# Side-chain replacements in a minibinder against PleD

The target is the response regulator PleD from Pseudomonadota.

Target sequence: MPAISDQDILGSRLLIIDDEAANIGLLETLLADEGFEQVLSTTDPSRCEALVSAFQPDLILLDLWMPEVDGFEVLARLDQHQQGYLPVIVLTADASRRTRHRALALGARDLLTKPLDALDVMLRIWNQLETVQLFRRLQRHVDGLDSPGAGLRGRL

Starting binder sequence: QRERNDWFISVFLAFVTHIQKTNPGFSTDALFTAFRRASGLDPEEARRLFDEVMRRYARLAEAARQ

All structures and binding outcomes described here are computed, and none has been measured.

## W7F and H18N

The W7F/H18N mutant is a poorer predicted binder than the starting design, which remains the running best. In the binder's first helix, Trp7 lies against target Glu130, Thr131 and Leu134 and hydrogen-bonds to Thr131. Phenylalanine keeps the packing but has no ring NH to donate. Binder Asn18 likewise stays against target Phe135 but lacks the histidine's hydrogen bond to target Gln139. Either missing bond could contribute to the decline.

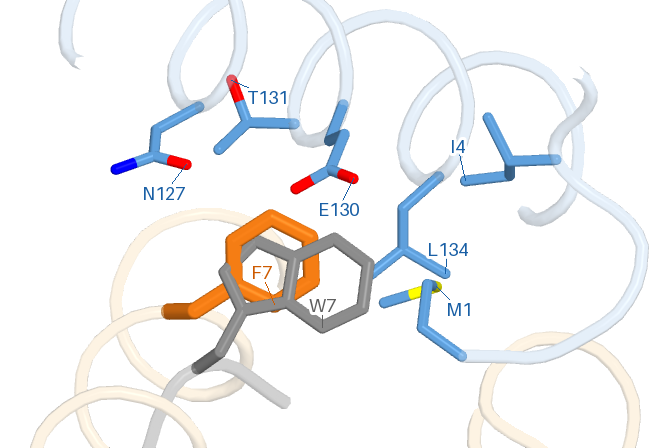
W7F near target Glu130, Thr131 and Leu134, with the old side chain in gray, the new one in orange and target residues in blue. In every panel, a dashed line is a polar contact in that particular model; the discussion ignores those that don't recur across predictions.

## A30I and L31E

Together, A30I and L31E are predicted to be strongly deleterious. In the binder's second helix, Ala30 rests on target Leu145, while Leu31 only grazes target Val142. The mutant cannot be placed reliably on the target, so its contacts offer no explanation. One possibility is that a charge in place of Leu31 disturbs the binder's own hydrophobic packing.

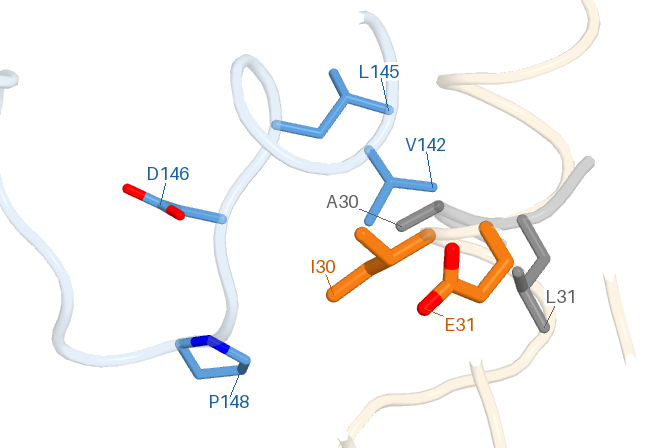
A30I and L31E superimposed on the earlier design's pose, with target Val142, Leu145 and Asp146.

## F15W and A34W

Predicted binding is greatly reduced by F15W with A34W. Binder Phe15 sits among target Phe135, Leu138, Gln139 and Val142, and binder Ala34 lies against target His141. No dependable model of the mutant complex emerges. Both replacements add bulk, which suggests that at least one site lacks room for an indole ring.

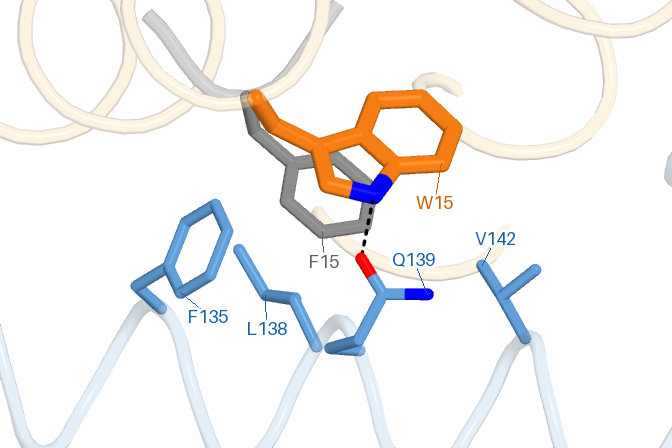
F15W with target Phe135, Leu138, Gln139 and Val142.

## R37D and A38V

The R37D/A38V pair is expected to enhance affinity, and this mutant becomes the running best. Binder Arg37 merely leans on target His141, whereas Asp37 also hydrogen-bonds to it. Binder Val38 retains the alanine's contacts with target Arg137 and Leu138 and reaches His141 too, although binder Thr33 loses its packing with target Leu145. A short carboxylate is a good partner for histidine, and valine may fill spare space, but the two contributions cannot be separated.

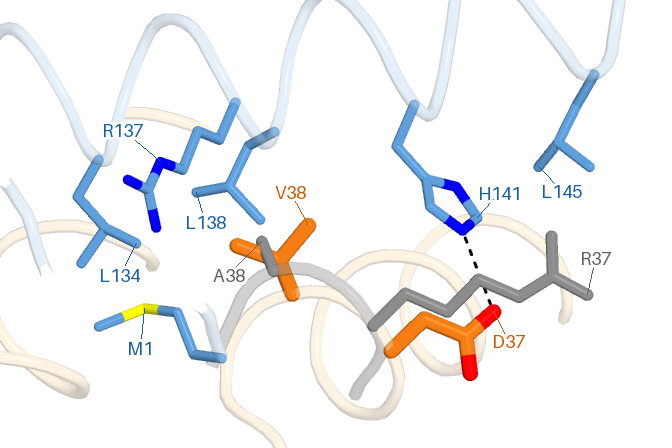
R37D and A38V with target Arg137, Leu138 and His141.

## T33S and G40F

Combining T33S with G40F is predicted to destabilize the complex. Binder residue 33 only brushes target His141 as either threonine or serine. In the binder loop, Gly40 hardly meets target Met1, while Phe40 settles against target Pro2. These contacts do not explain the loss, which may instead reflect a loop that needs glycine's backbone freedom.

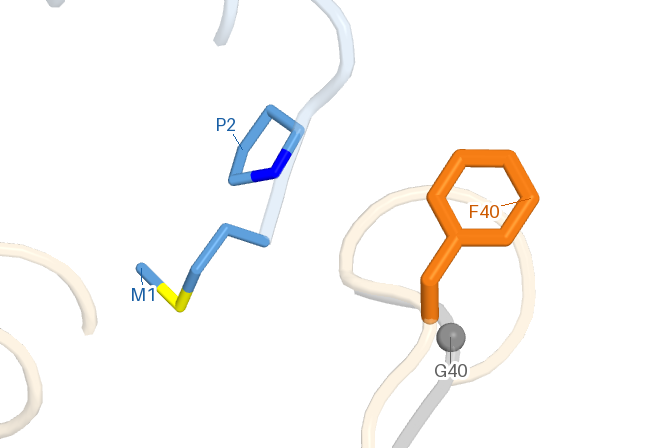
G40F beside target Met1 and Pro2.

## F15I and A30G

The mutant carrying F15I and A30G is a much poorer predicted binder, and its position on the target is uncertain. Binder Ala30 has only marginal contact with target Leu145 in the running best, whereas binder Phe15 spans the target surface from Phe135 to Val142. Branched isoleucine may fit that surface less well than a flat ring, and glycine may also loosen the second helix.

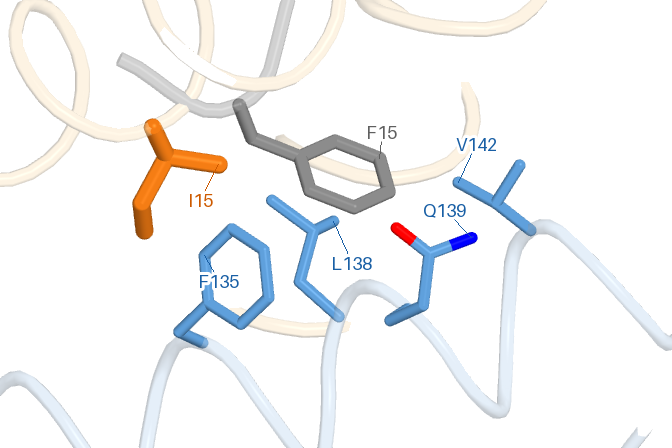
F15I among target Phe135, Leu138, Gln139 and Val142.

## F12I and A34E

F12I with A34E is expected to reduce affinity sharply. Binder Phe12 presses against target Leu138, but Ile12 only skims Leu134 and Leu138. Binder Glu34 adds a hydrogen bond to the alanine's contact with target His141, while binder Asp37 loses its bond to that histidine. The binder shifts, and its Trp7 gives up both the bond to target Thr131 and the packing with target Leu134. The new polar contact apparently cannot offset this wider disruption.

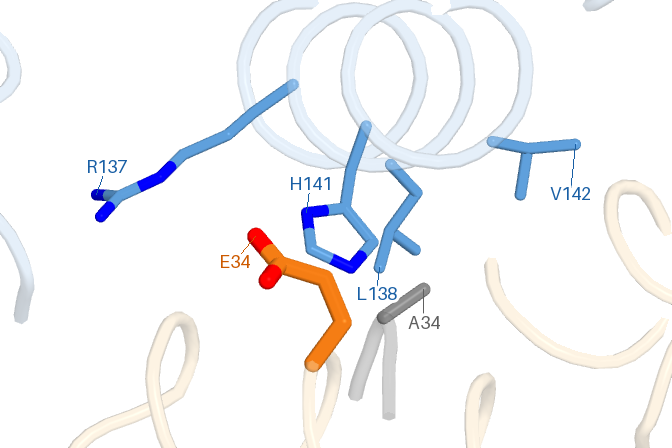
A34E with target Arg137, Leu138, His141 and Val142.

## W7F and F15L

Pairing W7F with F15L is predicted to be highly deleterious, and no trustworthy binding arrangement is found. The replacements remove the donor for target Thr131 and the ring that lies against target Phe135 and Leu138. The earlier mutant containing W7F still has a defined interface, so F15L, or the combination, is the likelier cause.

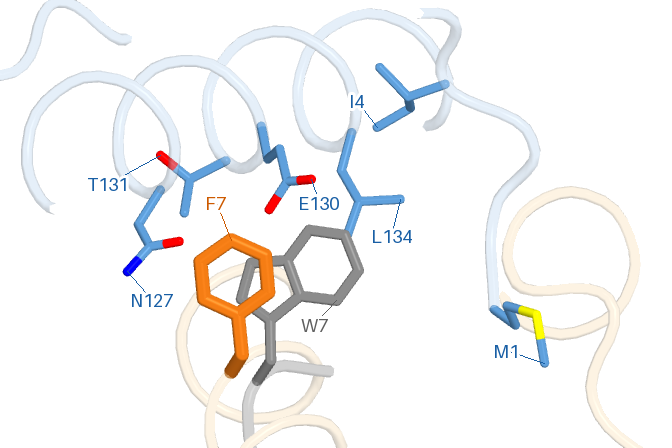
W7F beside target Glu130, Thr131 and Leu134.

## F15D and F26W

With F15D and F26W, predicted binding is severely reduced. In the running best, binder Phe15 and the binder loop residue Phe26 both touch target Val142, and Phe26 also meets target Asp146. The mutant's contacts cannot be assigned with confidence. Burying aspartate beside target Phe135 and Leu138 would probably be costly, though the larger loop residue may contribute.

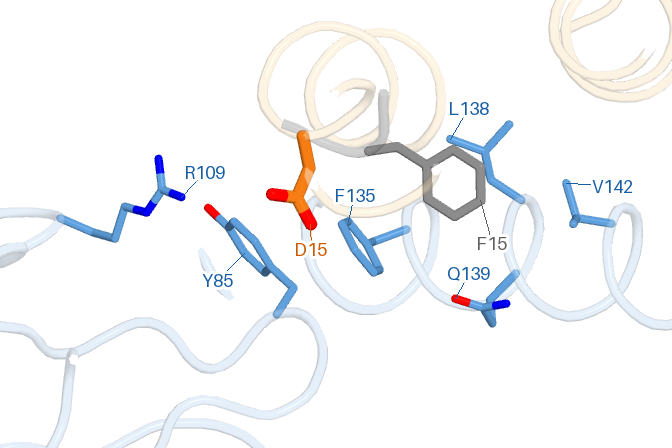
F15D overlaid on the earlier design's pose, with target Phe135, Leu138, Gln139 and Val142.

## W7M and V11H

The replacements W7M and V11H are predicted to destabilize the complex greatly. Binder Val11 nestles against target Thr131, Leu134 and Phe135, a helical turn from binder Trp7. The mutant has no well-defined placement. Methionine cannot reproduce the indole's bond to target Thr131, and histidine may be too large or polar for the valine's site.

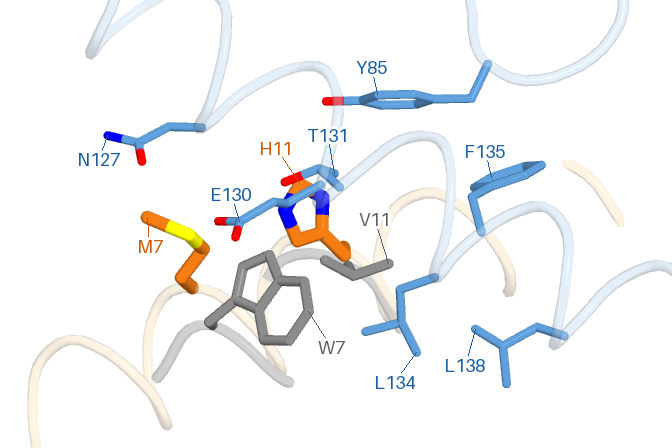
W7M and V11H laid onto the earlier design's pose, with target Glu130, Thr131, Leu134 and Phe135.

## R4K and A30G

R4K with A30G is predicted to be roughly neutral, and neither replacement is kept. Binder Lys4 lies against target Met1, which Arg4 only grazes. Binder Gly30, like the alanine, scarcely reaches target Leu145. This tolerance of glycine suggests that F15I is the main liability in the earlier F15I/A30G mutant.

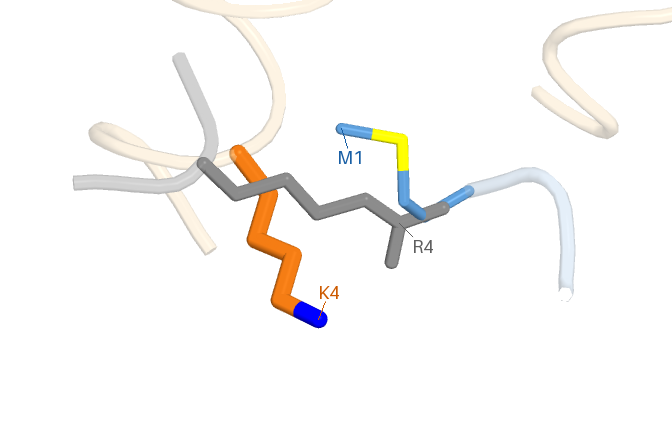
R4K beside target Met1.

## F26Y and A30I

Predicted binding is essentially unchanged by F26Y and A30I, so the running best stands. Binder Tyr26 retains the contacts with target Val142 and Asp146 and hydrogen-bonds to target Asp143. Binder Ile30 extends beyond the alanine to cover target Val142, Leu145 and Asp146, while binder His18 loses its bond to target Gln139. Extra contact here brings no evident net gain. The tolerance of Ile30 also points to L31E as the likelier problem in A30I/L31E.

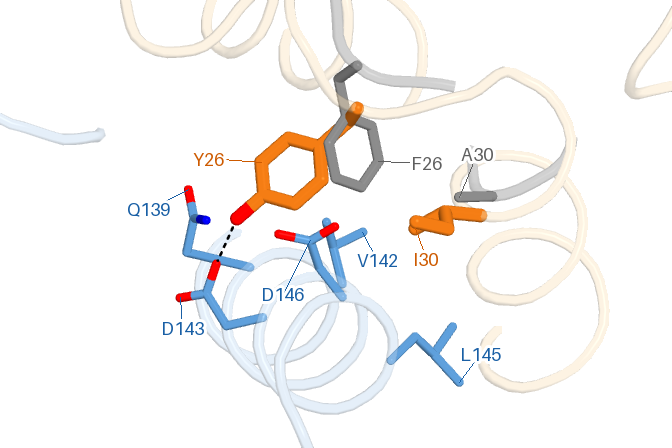
F26Y and A30I with target Val142, Asp143, Leu145 and Asp146.

## N5V and A14L

The N5V/A14L mutant is a better predicted binder and becomes the running best, retaining R37D and A38V. Binder Asn5 has no persistent target contact, whereas Val5 offers a nonpolar surface to target Met1. Binder Leu14, like the alanine, only brushes target Tyr85 and Phe135, and now skims Arg109 as well.

Nearby, binder Arg4 engages target Met1, hydrogen-bonds to the backbone of target Pro2 and forms a salt bridge with target Glu130. These gains may outweigh the loss of binder Trp7's packing with target Thr131 and binder His18's bond to target Gln139. Neither replacement can be credited alone.

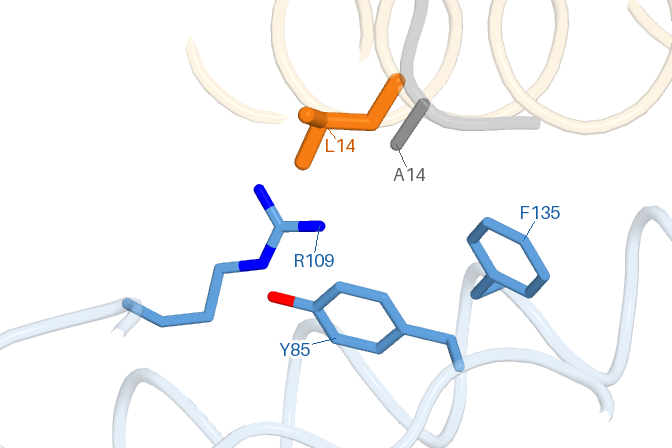
A14L with target Tyr85, Arg109 and Phe135.

## I19M and K21R

I19M and K21R are expected to leave affinity about the same and are not carried forward. Binder Ile19 grazes target Gln139, and Met19 makes similarly light contact with Gln139 and Val142. Binder residue 21 has no lasting target contact as lysine or arginine. Both replacements are conservative and peripheral, which plausibly explains the result.

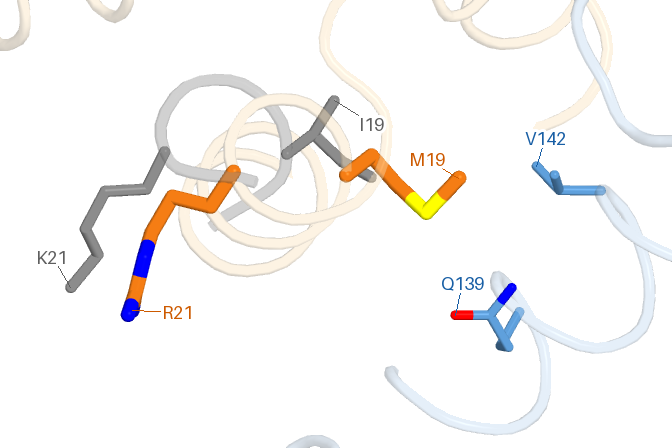
I19M and K21R with target Gln139 and Val142.

## W7R and F8Y

Introducing W7R and F8Y is predicted to be deleterious. Binder Arg7 forms a salt bridge with target Glu130 and bonds to the backbone of target Asn127, but lacks the tryptophan's interactions with target Thr131 and Leu134. Binder Tyr8 keeps the phenylalanine's contacts with target Met1 and Leu138 while losing Pro2 and Leu134. Binder Arg4 also loses its bonds to target Pro2 and Glu130, so the mutant appears to trade one salt bridge for another while sacrificing nonpolar packing.

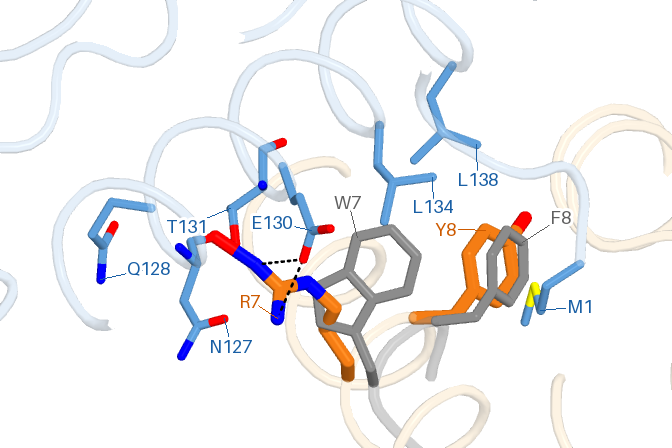
W7R and F8Y with target Met1, Asn127, Glu130, Leu134 and Leu138.

## F8L and F15L

The F8L/F15L mutant is a far poorer predicted binder. Binder Leu8 keeps target Met1 and Leu134 but no longer reaches Pro2 or Leu138. Binder Leu15 keeps target Phe135, Leu138 and Gln139 but loses Val142. The salt bridge from binder Arg4 to target Glu130 also disappears. Despite added packing by binder Trp7 and Leu14, leucine seems unable to stand in for the broader ring at one or both sites.

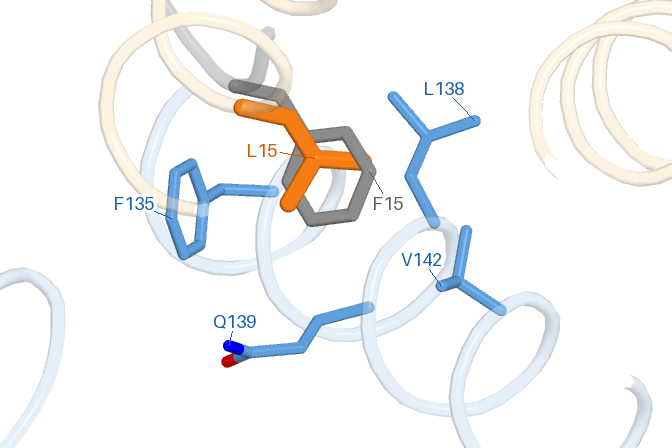
F15L with target Phe135, Leu138, Gln139 and Val142.

## F26V and A34V

The combination of F26V and A34V is predicted to be about neutral and is not retained. Binder Val26 still meets target Val142, so a ring appears dispensable there. Binder Val34 adds target Leu138 and Val142 to the alanine's contact with His141. A modest nonpolar enlargement seems to fit at position 34, although opposing effects of the two replacements could cancel.

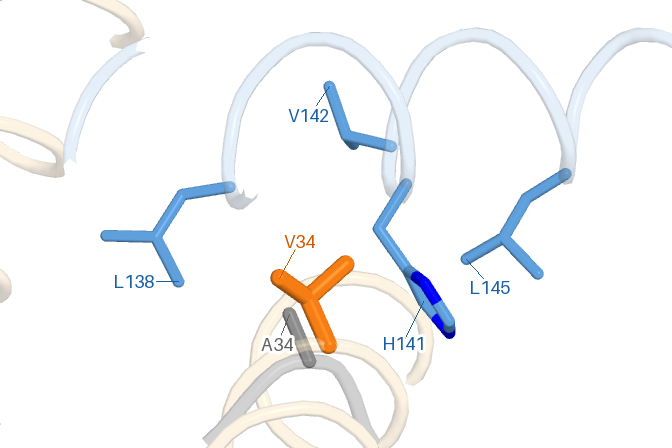
A34V with target Leu138, His141 and Val142.

## F8I and F15G

A large reduction in affinity is expected from F8I with F15G, and the mutant yields no reliable bound structure. In the running best, binder Phe8 links target Met1 and Pro2 with Leu134 and Leu138, and binder Phe15 continues the packing to target Val142. Removing both rings probably hollows out the interface, and glycine may weaken the first helix.

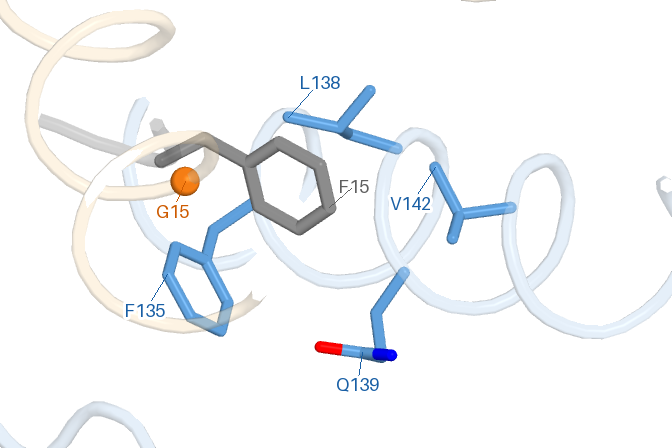
F15G beside target Phe135, Leu138, Gln139 and Val142.

## V5K and V11I

Predicted binding is reduced by V5K with V11I, leaving the running best in place. Binder Lys5 preserves the valine's contact with target Met1. Binder Ile11 stays against target Thr131 and Leu134 but loses Phe135, while binder Val38 gains target Pro2. Position 11 may be closely fitted to valine, though a cost from the new charge at position 5 cannot be excluded.

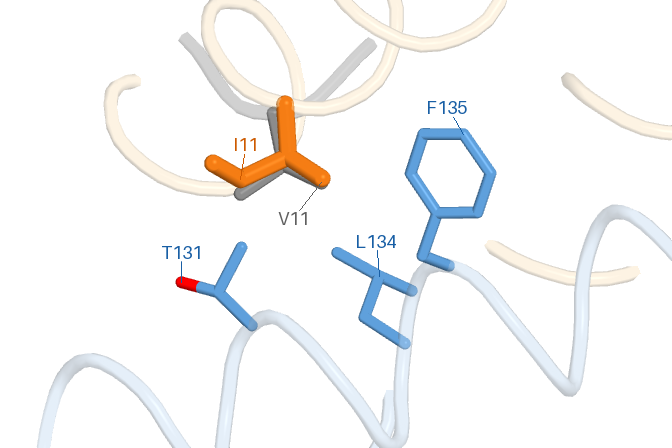
V11I with target Thr131, Leu134 and Phe135.

## The design carrying N5V, A14L, R37D and A38V

The best design overall combines N5V, A14L, R37D and A38V. It is a far better predicted binder than the starting design, and its interface is modelled with confidence.

Final binder sequence: QRERVDWFISVFLLFVTHIQKTNPGFSTDALFTAFRDVSGLDPEEARRLFDEVMRRYARLAEAARQ

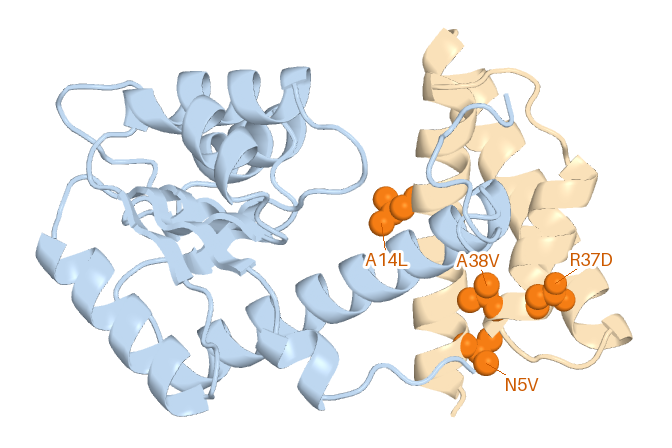
The whole final complex, with the target in pale blue, the binder in pale orange and side chains that differ from the start as orange spheres.

The predictions favor a hydrophobic binder face along the target helix from Glu130 to Val142. On the binder, this means tryptophan at position 7 to bond with target Thr131, phenylalanines at 8, 12 and 15 around target Leu138, and a compact valine at 11. Every mutant lacking Phe15 is predicted to bind much less well, although each carries a second replacement.

Around this core, the models favor binder Asp37 with Val38 against target His141. They also favor binder Val5 with Leu14, a pairing in which Val5 covers target Met1 and binder Arg4 reaches target Pro2 and Glu130. Binder positions 19, 21, 26 and 30 appear more permissive. The predictions argue against shrinking the core rings or making the core polar and, less certainly, against a large or charged residue at binder position 34, a charge at 31 or a bulky replacement for Gly40.